User: The target is the DUF2313 domain-containing protein from Eubacteriales: MQYNGMTPPFELISFEDMKKKQAEQYFVWYIDTIEQRIQNLEKYINLTGTRMVLDKTPNSLIELWDWFSNHIEVCTKDEQELMLELTMRPDWIKAHIMSDRRKLSLNTIMIAVDISAYFGEVFIKNNPNIYWGYLSKPKKLHGVNRPRLLGFAGDMSVYPYGRVEMCIWKTIETVDNMHLFNMYQVCLKMI

The starting nanobody, numbered sequentially, is: QVQLQESGGGLVQAGGSLRLSCAASGRDFSKYAIGWFRQAPGKEREFVATVSGSGSSTVYADFVKGRFTLSRDNAKNMVYLQMNSLKPEDTAVYYCGAIDWYFLSLDPNEYEYWGQGTQVTVSS

Folding the sequences together gives this model.
């Protein structure tokens, strides 16, 4: 069953190339649609036969990840994708890129994006000084112009999709329904 | 889980040297890349250097220009940052951070575990 991610009703350009108004437009849309994303995710999970209530408690992350661990799909980069990545990336990472050609399926990514919105909402509900925002600089920032959690000590921030992606690869290495909850605990130490 | 503790900071005159240590506790230390970052008051946490879990790959920020050397000893769960030819602009709190080596990164926001930091002050 294919997961249908939300798409904005306006033209979406590359996040690295967004101007101030474009980034703001995307951010406002994202904030306005977070609850719909969570409802869509919950509904999808229930249609797969798992009873799920996404109540924004930290413990809900354990059950969510238990379900998601069985829905991760990995595929292989083709030669064109690999060569493009090698061209775009700095020299120091290229040996790793050559040694591991795995990538996540689009379906996995779309589910993970909505899990990341939920992760952010769990965090904010339980930590009131943390809030949604975005960073436009540097242009090479992982998750530039994408929604992220702000308000951490030392002007640090958390890009929730990046953290969910780490948990996916940890799960591929070793299955553990605690990966996302443990990541929540890791991020708490940054406050 | 990994716990990190920095040591070796202090006051030094310009042109001097310091050696920072990052002691790790926890299992599978060799599984983590260890990065050094620094933060001056009112500024963002800035990448200094990182070393892969095996120690086979090391990346330095451009401003280092051969002045700093990063090394690791997995038998002792230690990472060392040798800082030579120190300048007043090197004054900052220095942090070590750990990230799963699979996600090697120069971005401090992606690191999972952090020490409490050690102050380095370079007088002119």
């Amino acid at each position: 069953m294919q997961y249908n991610g939300m798409t904005p009703p306006f033209e979406l350009i590359s996040f690295e190339d967004m101007k101030k108004k474009q980034a703001e437009q995307y951010f406002v849309w994202y904030i306005d649609t977070i609850e719909q994303r969570i409802q869509n995710l919950e509904k999808y999970i229930n249609l797969t036969g798992t009873r799920m209530v996404l109540d924004k408690t930290p413990n809900s992350l354990i059950e969510l990840w238990d379900w998601f661990s069985n829905h991760i799909e990995v595929c292989t980069k083709d030669e064109q994708e690999l060569m493009l990545e090698l061209t775009m990336r700095p020299d120091w990472i290229k040996a790793h890129i050559m040694s591991d050609r795995r990538k996540l399926s689009l379906n996995t990514i779309m589910i993970a994006v909505d899990i990341s919105a939920y992760f952010g909402e769990v965090f904010i509900k339980n930590n009131p000084n943390i809030y949604w925002g975005y960073l436009s600089k540097p242009k090479k920032l992982h998750g530039v112009n994408r929604p992220r959690l702000l308000g951490f000590a030392g002007d640090m921030s958390v890009y929730p999709y990046g953290r969910v992606e780490m948990c996916i690869w940890k799960t591929i290495e070793t299955v553990d329904n605690m990966h996302l909850f443990n990541m929540y605990q890791v991020c708490l130490k940054m406050i | 889980q990994v716990q990190l503790q920095e040591s070796g900071g202090g006051l030094v005159q310009a042109g001097g040297s310091l050696r920072l240590s990052c002691a790790a506790s926890g299992r599978d230390f060799s599984k983590y890349a260890i990065g050094w970052f620094r933060q001056a008051p009112g500024k963002e946490r800035e990448f200094v250097a990182t070393v892969s879990g095996s120690g086979s790959s090391t990346v330095y920020a451009d401003f280092v220009k051969g002045r700093f050397t990063l090394s690791r000893d997995n038998a002792k769960n230690m990472v060392y940052l040798q800082m030579n030819s120190l300048k007043p602009e090197d004054t900052a709190v220095y942090y070590c951070g750990a990230i799963d080596w699979y996600f090697l990164s120069l971005d401090p926001n992606e690191y999972e575990y952090w020490g409490q930091g050690t102050q380095v002050t370079v007088s002119s």

Advisor: All structures and effects on binding here are computed predictions, not measurements.

User: What does the first trial, D100→T + N109→S in the nanobody's CDR3, do?

Advisor: Binder D100 forms a salt bridge with target K170 but lies near the like-charged E173. Binder N109 rests on target S157 and hydrogen-bonds to it and R163. The pair is predicted to be beneficial and becomes the working design. T100 packs against target M166, while S109 keeps both hydrogen bonds. Relieving charge repulsion may help, though neither mutation is isolated.

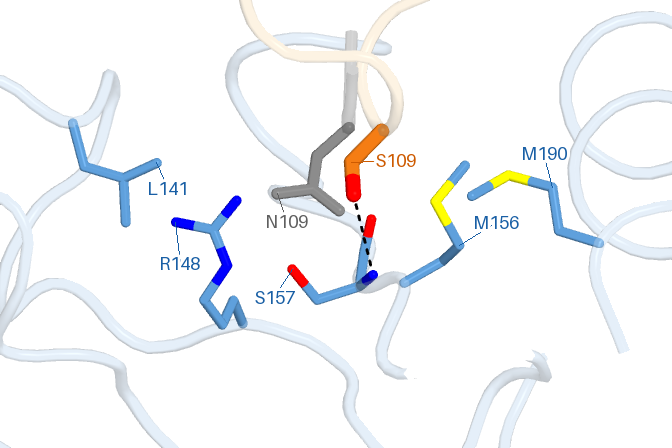
N109→S, with the old side chain gray, the new one orange, and target residues including R148, M156 and S157 blue. Only one of the repeated predictions is pictured each time, with dashes for its possible hydrogen bonds; the description keeps to bonds found in a majority of the models.

User: What about S57→D + L104→Y?

Advisor: In CDR2, S57 grazes target A95; in CDR3, L104 lies against target I93 and H96. Predicted binding is much weaker, with no reliable placement of the nanobody. Tyrosine may be too bulky for that helical patch, but the aspartate could also contribute.

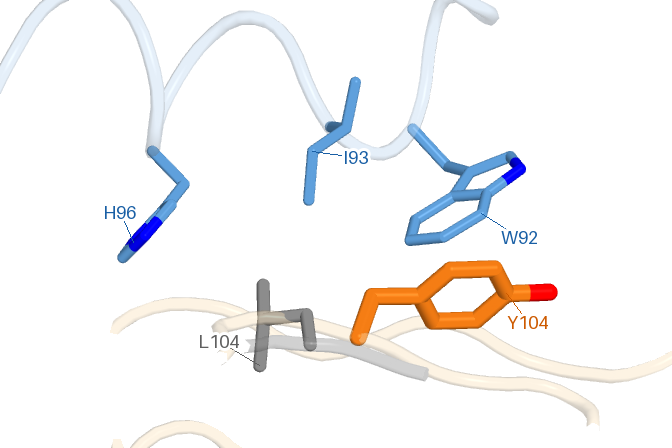
L104→Y overlaid on the earlier pose, beside target W92, I93 and H96.

User: And S105→Y?

Advisor: This CDR3 serine has no consistent target contact. The variant comes out far behind in the prediction and has no dependable pose. Existing contacts don't explain this; perhaps the loop cannot accommodate a large ring.

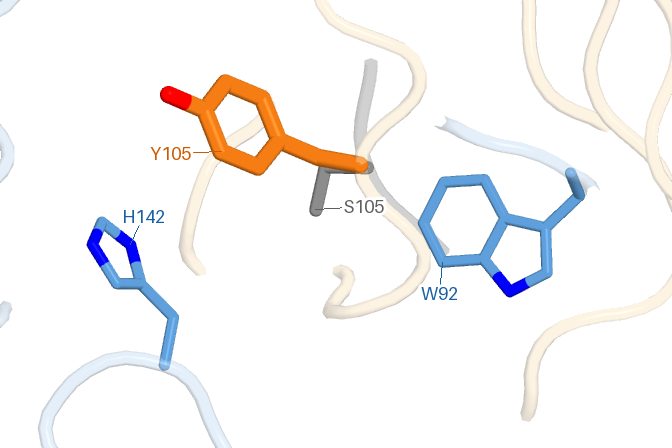
S105→Y with target W92 and H142.

User: How does L104→V + E112→A fare?

Advisor: L104 touches target I93 and H96, while E112, also in CDR3, forms a salt bridge with target K170 and leans on M183. Predicted affinity is far lower, and the binding arrangement is uncertain. Shortening both side chains probably sacrifices packing and charge pairing, in unknown proportions.

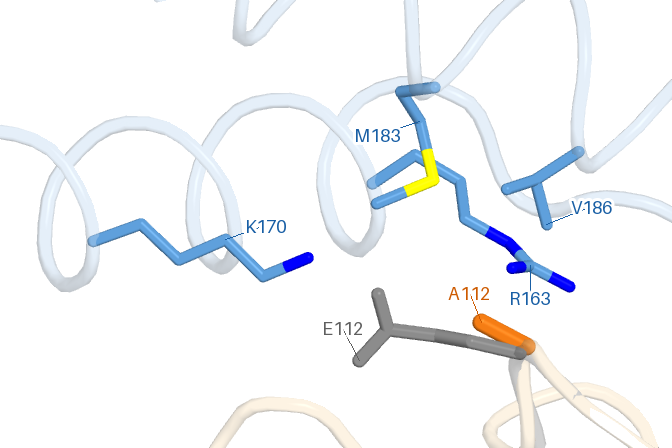
E112→A overlaid on the earlier pose, with target R163, K170, M183 and V186.

User: What does L104→Q do alone?

Advisor: It replaces the same leucine against target I93 and H96, and is predicted to be strongly deleterious. Glutamine meets target W92 instead, and binder Y102 loses its backbone hydrogen bond to target H96. This suggests that the patch needs leucine's nonpolar surface, which may also position the neighboring backbone.

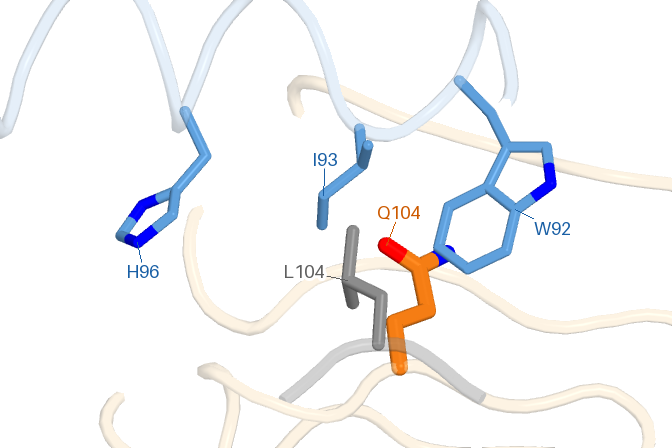
L104→Q beside target W92, I93 and H96.

User: What happens with E110→L?

Advisor: CDR3's E110 packs against target H142 and hydrogen-bonds to it. Predicted binding is greatly reduced. Leucine touches target H142, G162 and M166, and contacts appear elsewhere, but the original hydrogen bond disappears and binder T100 loses target M166. Extra nonpolar contact apparently cannot replace a polar partner for the histidine.

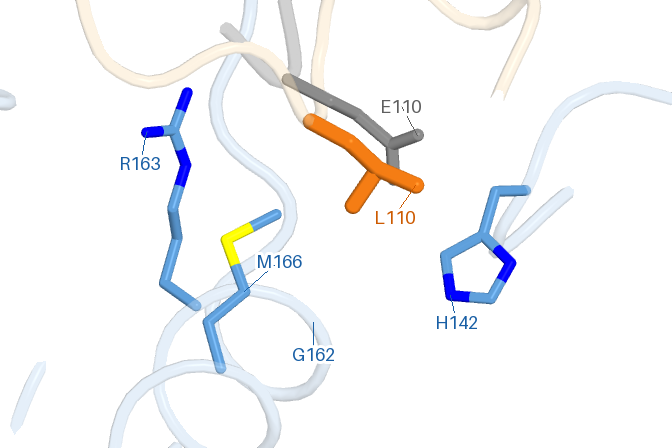
E110→L among target H142, G162, R163 and M166.

User: And Y102→L + Y113→S?

Advisor: Both are in CDR3. Y102 lies on target W169, its backbone bonding to H96, and Y113 contacts target V186. This trial falls far behind in the prediction, without a settled pose. Losing broad aromatic surfaces is a plausible cause, though either mutation could dominate.

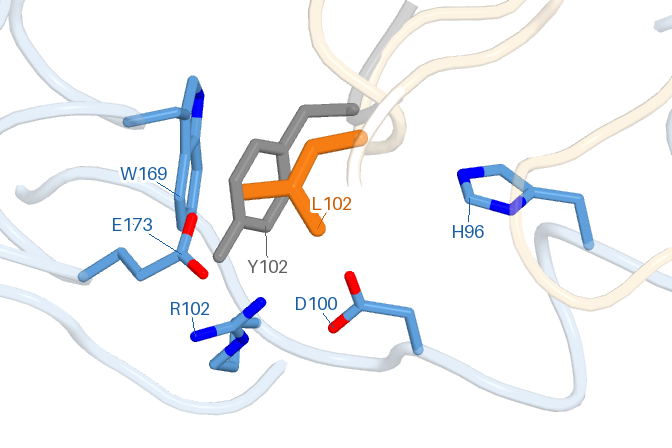
Binder Y102→L with target H96, D100, R102, W169 and E173.

User: What about Y111→Q?

Advisor: Y111, in CDR3, only brushes target R163. Predicted affinity is lower. Glutamine brushes it too, while binder F103 gains contact with target H142 and binder Y102 loses its bond to target H96. The ring may therefore support the loop's shape more than it grips the target.

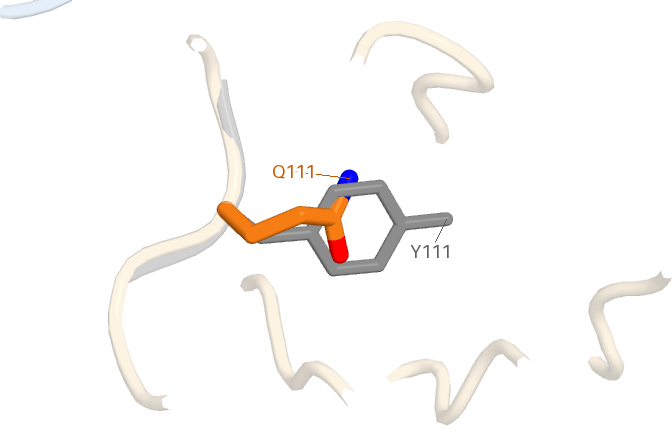
Y111→Q, with no target residue near enough to draw.

User: How does E110→M + Y111→E compare?

Advisor: E110 hydrogen-bonds to target H142, and Y111 skims target R163. Predicted binding is much weaker than the working design's. No trustworthy pose emerges, but removing both the acid at 110 and the ring at 111 plausibly repeats the problems of the single mutations.

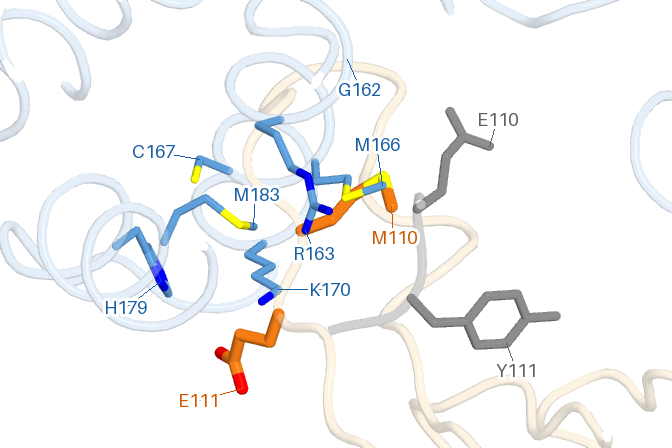
E110→M + Y111→E overlaid on the earlier pose, near target residues including R163, M166 and K170.

User: What does P108→R + E110→D do?

Advisor: CDR3's P108 rests on target M156, and E110 bonds to target H142. The combination is predicted to be neutral, so it is not carried forward. Arginine hydrogen-bonds to the backbone of target G154, while aspartate only lightly touches target H142, R163 and M166. Gains and losses may cancel.

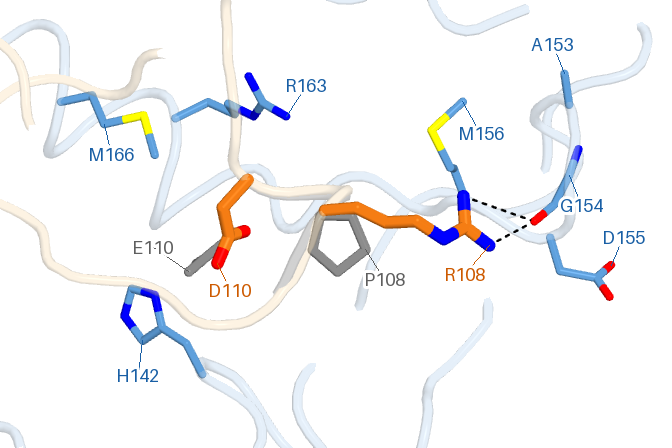
P108→R + E110→D with target residues including H142, G154 and M156.

User: And L104→R + S109→I?

Advisor: L104 sits against target I93 and H96; S109 hydrogen-bonds to target S157 and R163. The pair is predicted to be highly deleterious, leaving the pose unresolved. A charge on the nonpolar patch could be responsible, as could swapping a small hydroxyl side chain for a branched hydrocarbon.

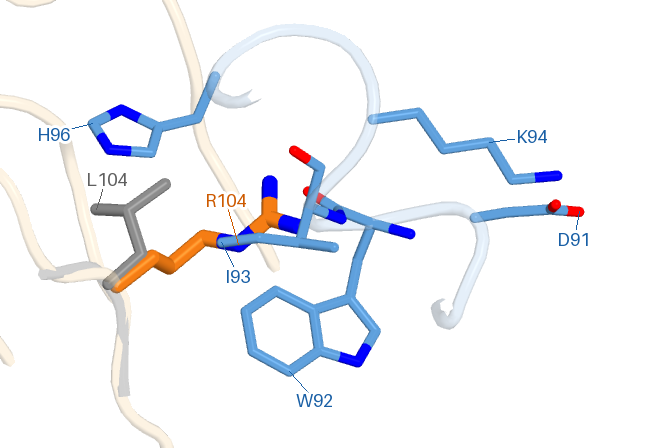
L104→R overlaid on the earlier pose, near target residues including W92, I93 and H96.

User: What happens with T100→E?

Advisor: Binder T100 contacts target M166. Predicted affinity is much lower, and no clear pose is found. Although glutamate might pair with target K170, it may crowd the site or restore the repulsion from target E173 suspected for the original aspartate.

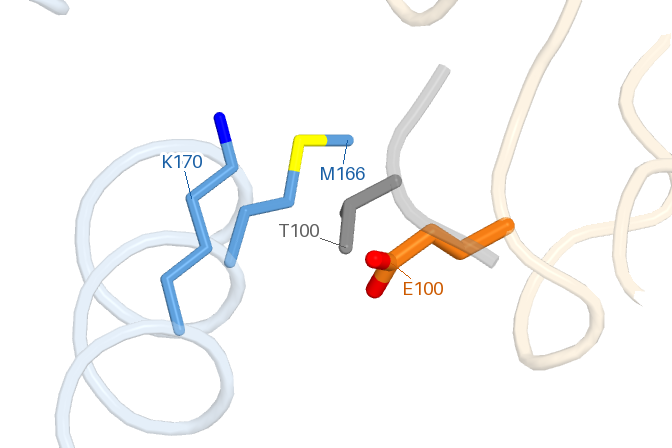
T100→E beside target M166 and K170.

User: How about W101→T?

Advisor: This CDR3 tryptophan makes only glancing contact with target H96 and E173. The mutation comes out ahead in the prediction and joins the working design. Threonine just grazes target H96, while binder E112 gains packing with target V186. Removing a bulky, little-used ring may let the loop settle better.

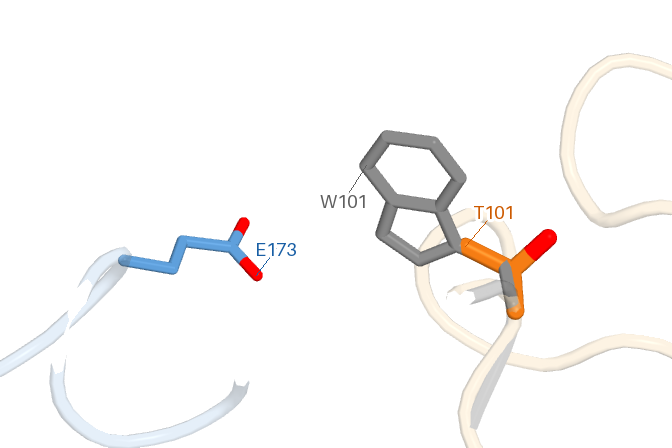
W101→T with target E173.

User: What does S109→Y + Y111→F do?

Advisor: S109 bonds to target S157 and R163, and Y111 scarcely reaches the latter. Predicted binding is sharply reduced, with no convincing placement. Tyrosine at 109 is the more drastic change and may not fit against the target's strand, but this trial cannot separate the two.

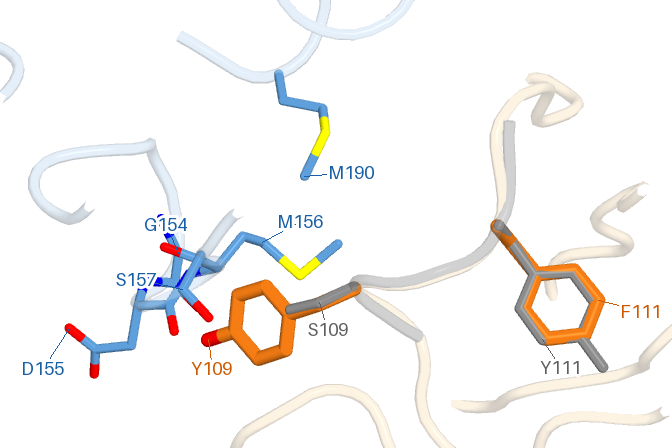
S109→Y + Y111→F overlaid on the earlier pose, near target residues including M156, S157 and M190.

User: And V59→F + E112→I?

Advisor: CDR2's V59 touches target W92, while E112 pairs with target K170 and contacts M183 and V186. The variant lands far behind in the prediction, its pose undetermined. Losing the salt bridge is a likely cost, as with E112→A, though phenylalanine could also crowd target W92.

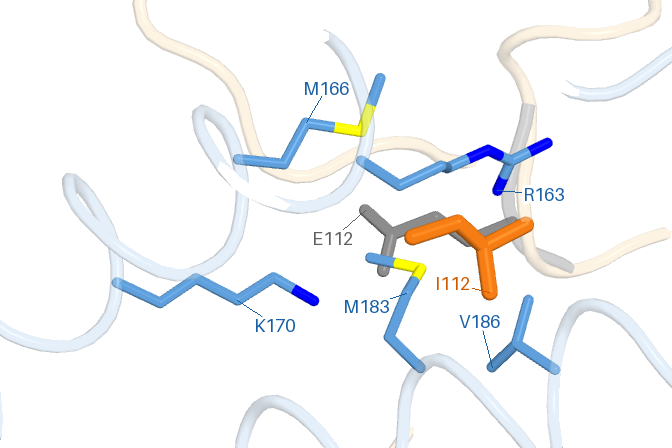
E112→I overlaid on the earlier pose, with target residues including K170, M183 and V186.

User: How does E110→D + Y111→F fare?

Advisor: E110 packs and hydrogen-bonds with target H142, and Y111 lightly touches target R163. Predicted binding is improved, and both mutations enter the working design. D110 keeps the histidine contacts, and F111's backbone bonds to target R163. Binder D107 and S109 gain hydrogen bonds to target H142 and R148 respectively, although binder K31 loses its salt bridge to target E173. Keeping the acid and the ring while trimming each may seat the loop better. Both mutations appear in earlier pairs that bring no gain, so the credit belongs to this combination.

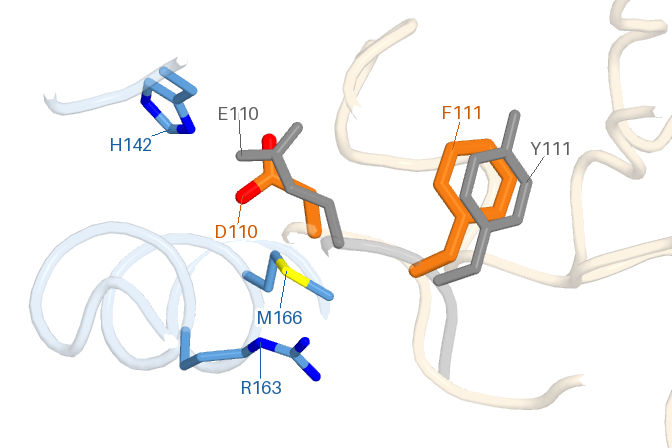
E110→D + Y111→F with target H142, R163 and M166.

User: Which design is best overall?

Advisor: The working design, carrying D100→T + W101→T + N109→S + E110→D + Y111→F, has much stronger predicted binding than the start: QVQLQESGGGLVQAGGSLRLSCAASGRDFSKYAIGWFRQAPGKEREFVATVSGSGSSTVYADFVKGRFTLSRDNAKNMVYLQMNSLKPEDTAVYYCGAITTYFLSLDPSDFEYWGQGTQVTVSS

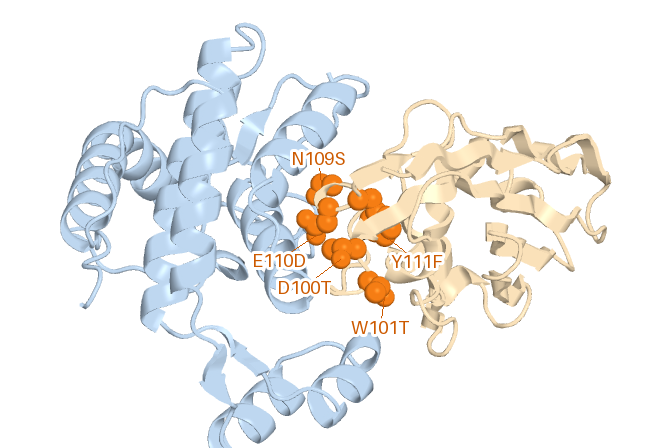
The whole final complex, with the target pale blue, the binder pale orange and side chains that differ from the start as orange spheres.

User: What does this target want from a binder?

Advisor: The predictions favor an interface carried by CDR3. Binder L104 covers target W92, I93 and H96, with binder V59 and L106 also against the tryptophan. Every variant replacing L104 falls far behind, though only glutamine is tested alone. The binder's aromatic Y102, F103, Y113 and framework W114 meet target W169, M166, V186 and M156 respectively.

They also favor acids at binder 110, facing target H142, and 112, facing target K170, although the evidence at 112 comes from paired mutations. Small polar side chains suit binder 100, 101 and 109, and an aromatic ring suits 111.

The changes to avoid in the binder, by these predictions, are glutamate at 100, a polar replacement at 104, a large ring at 105, a nonpolar residue at 110, loss of the ring at 111 and, less certainly, added bulk at 109.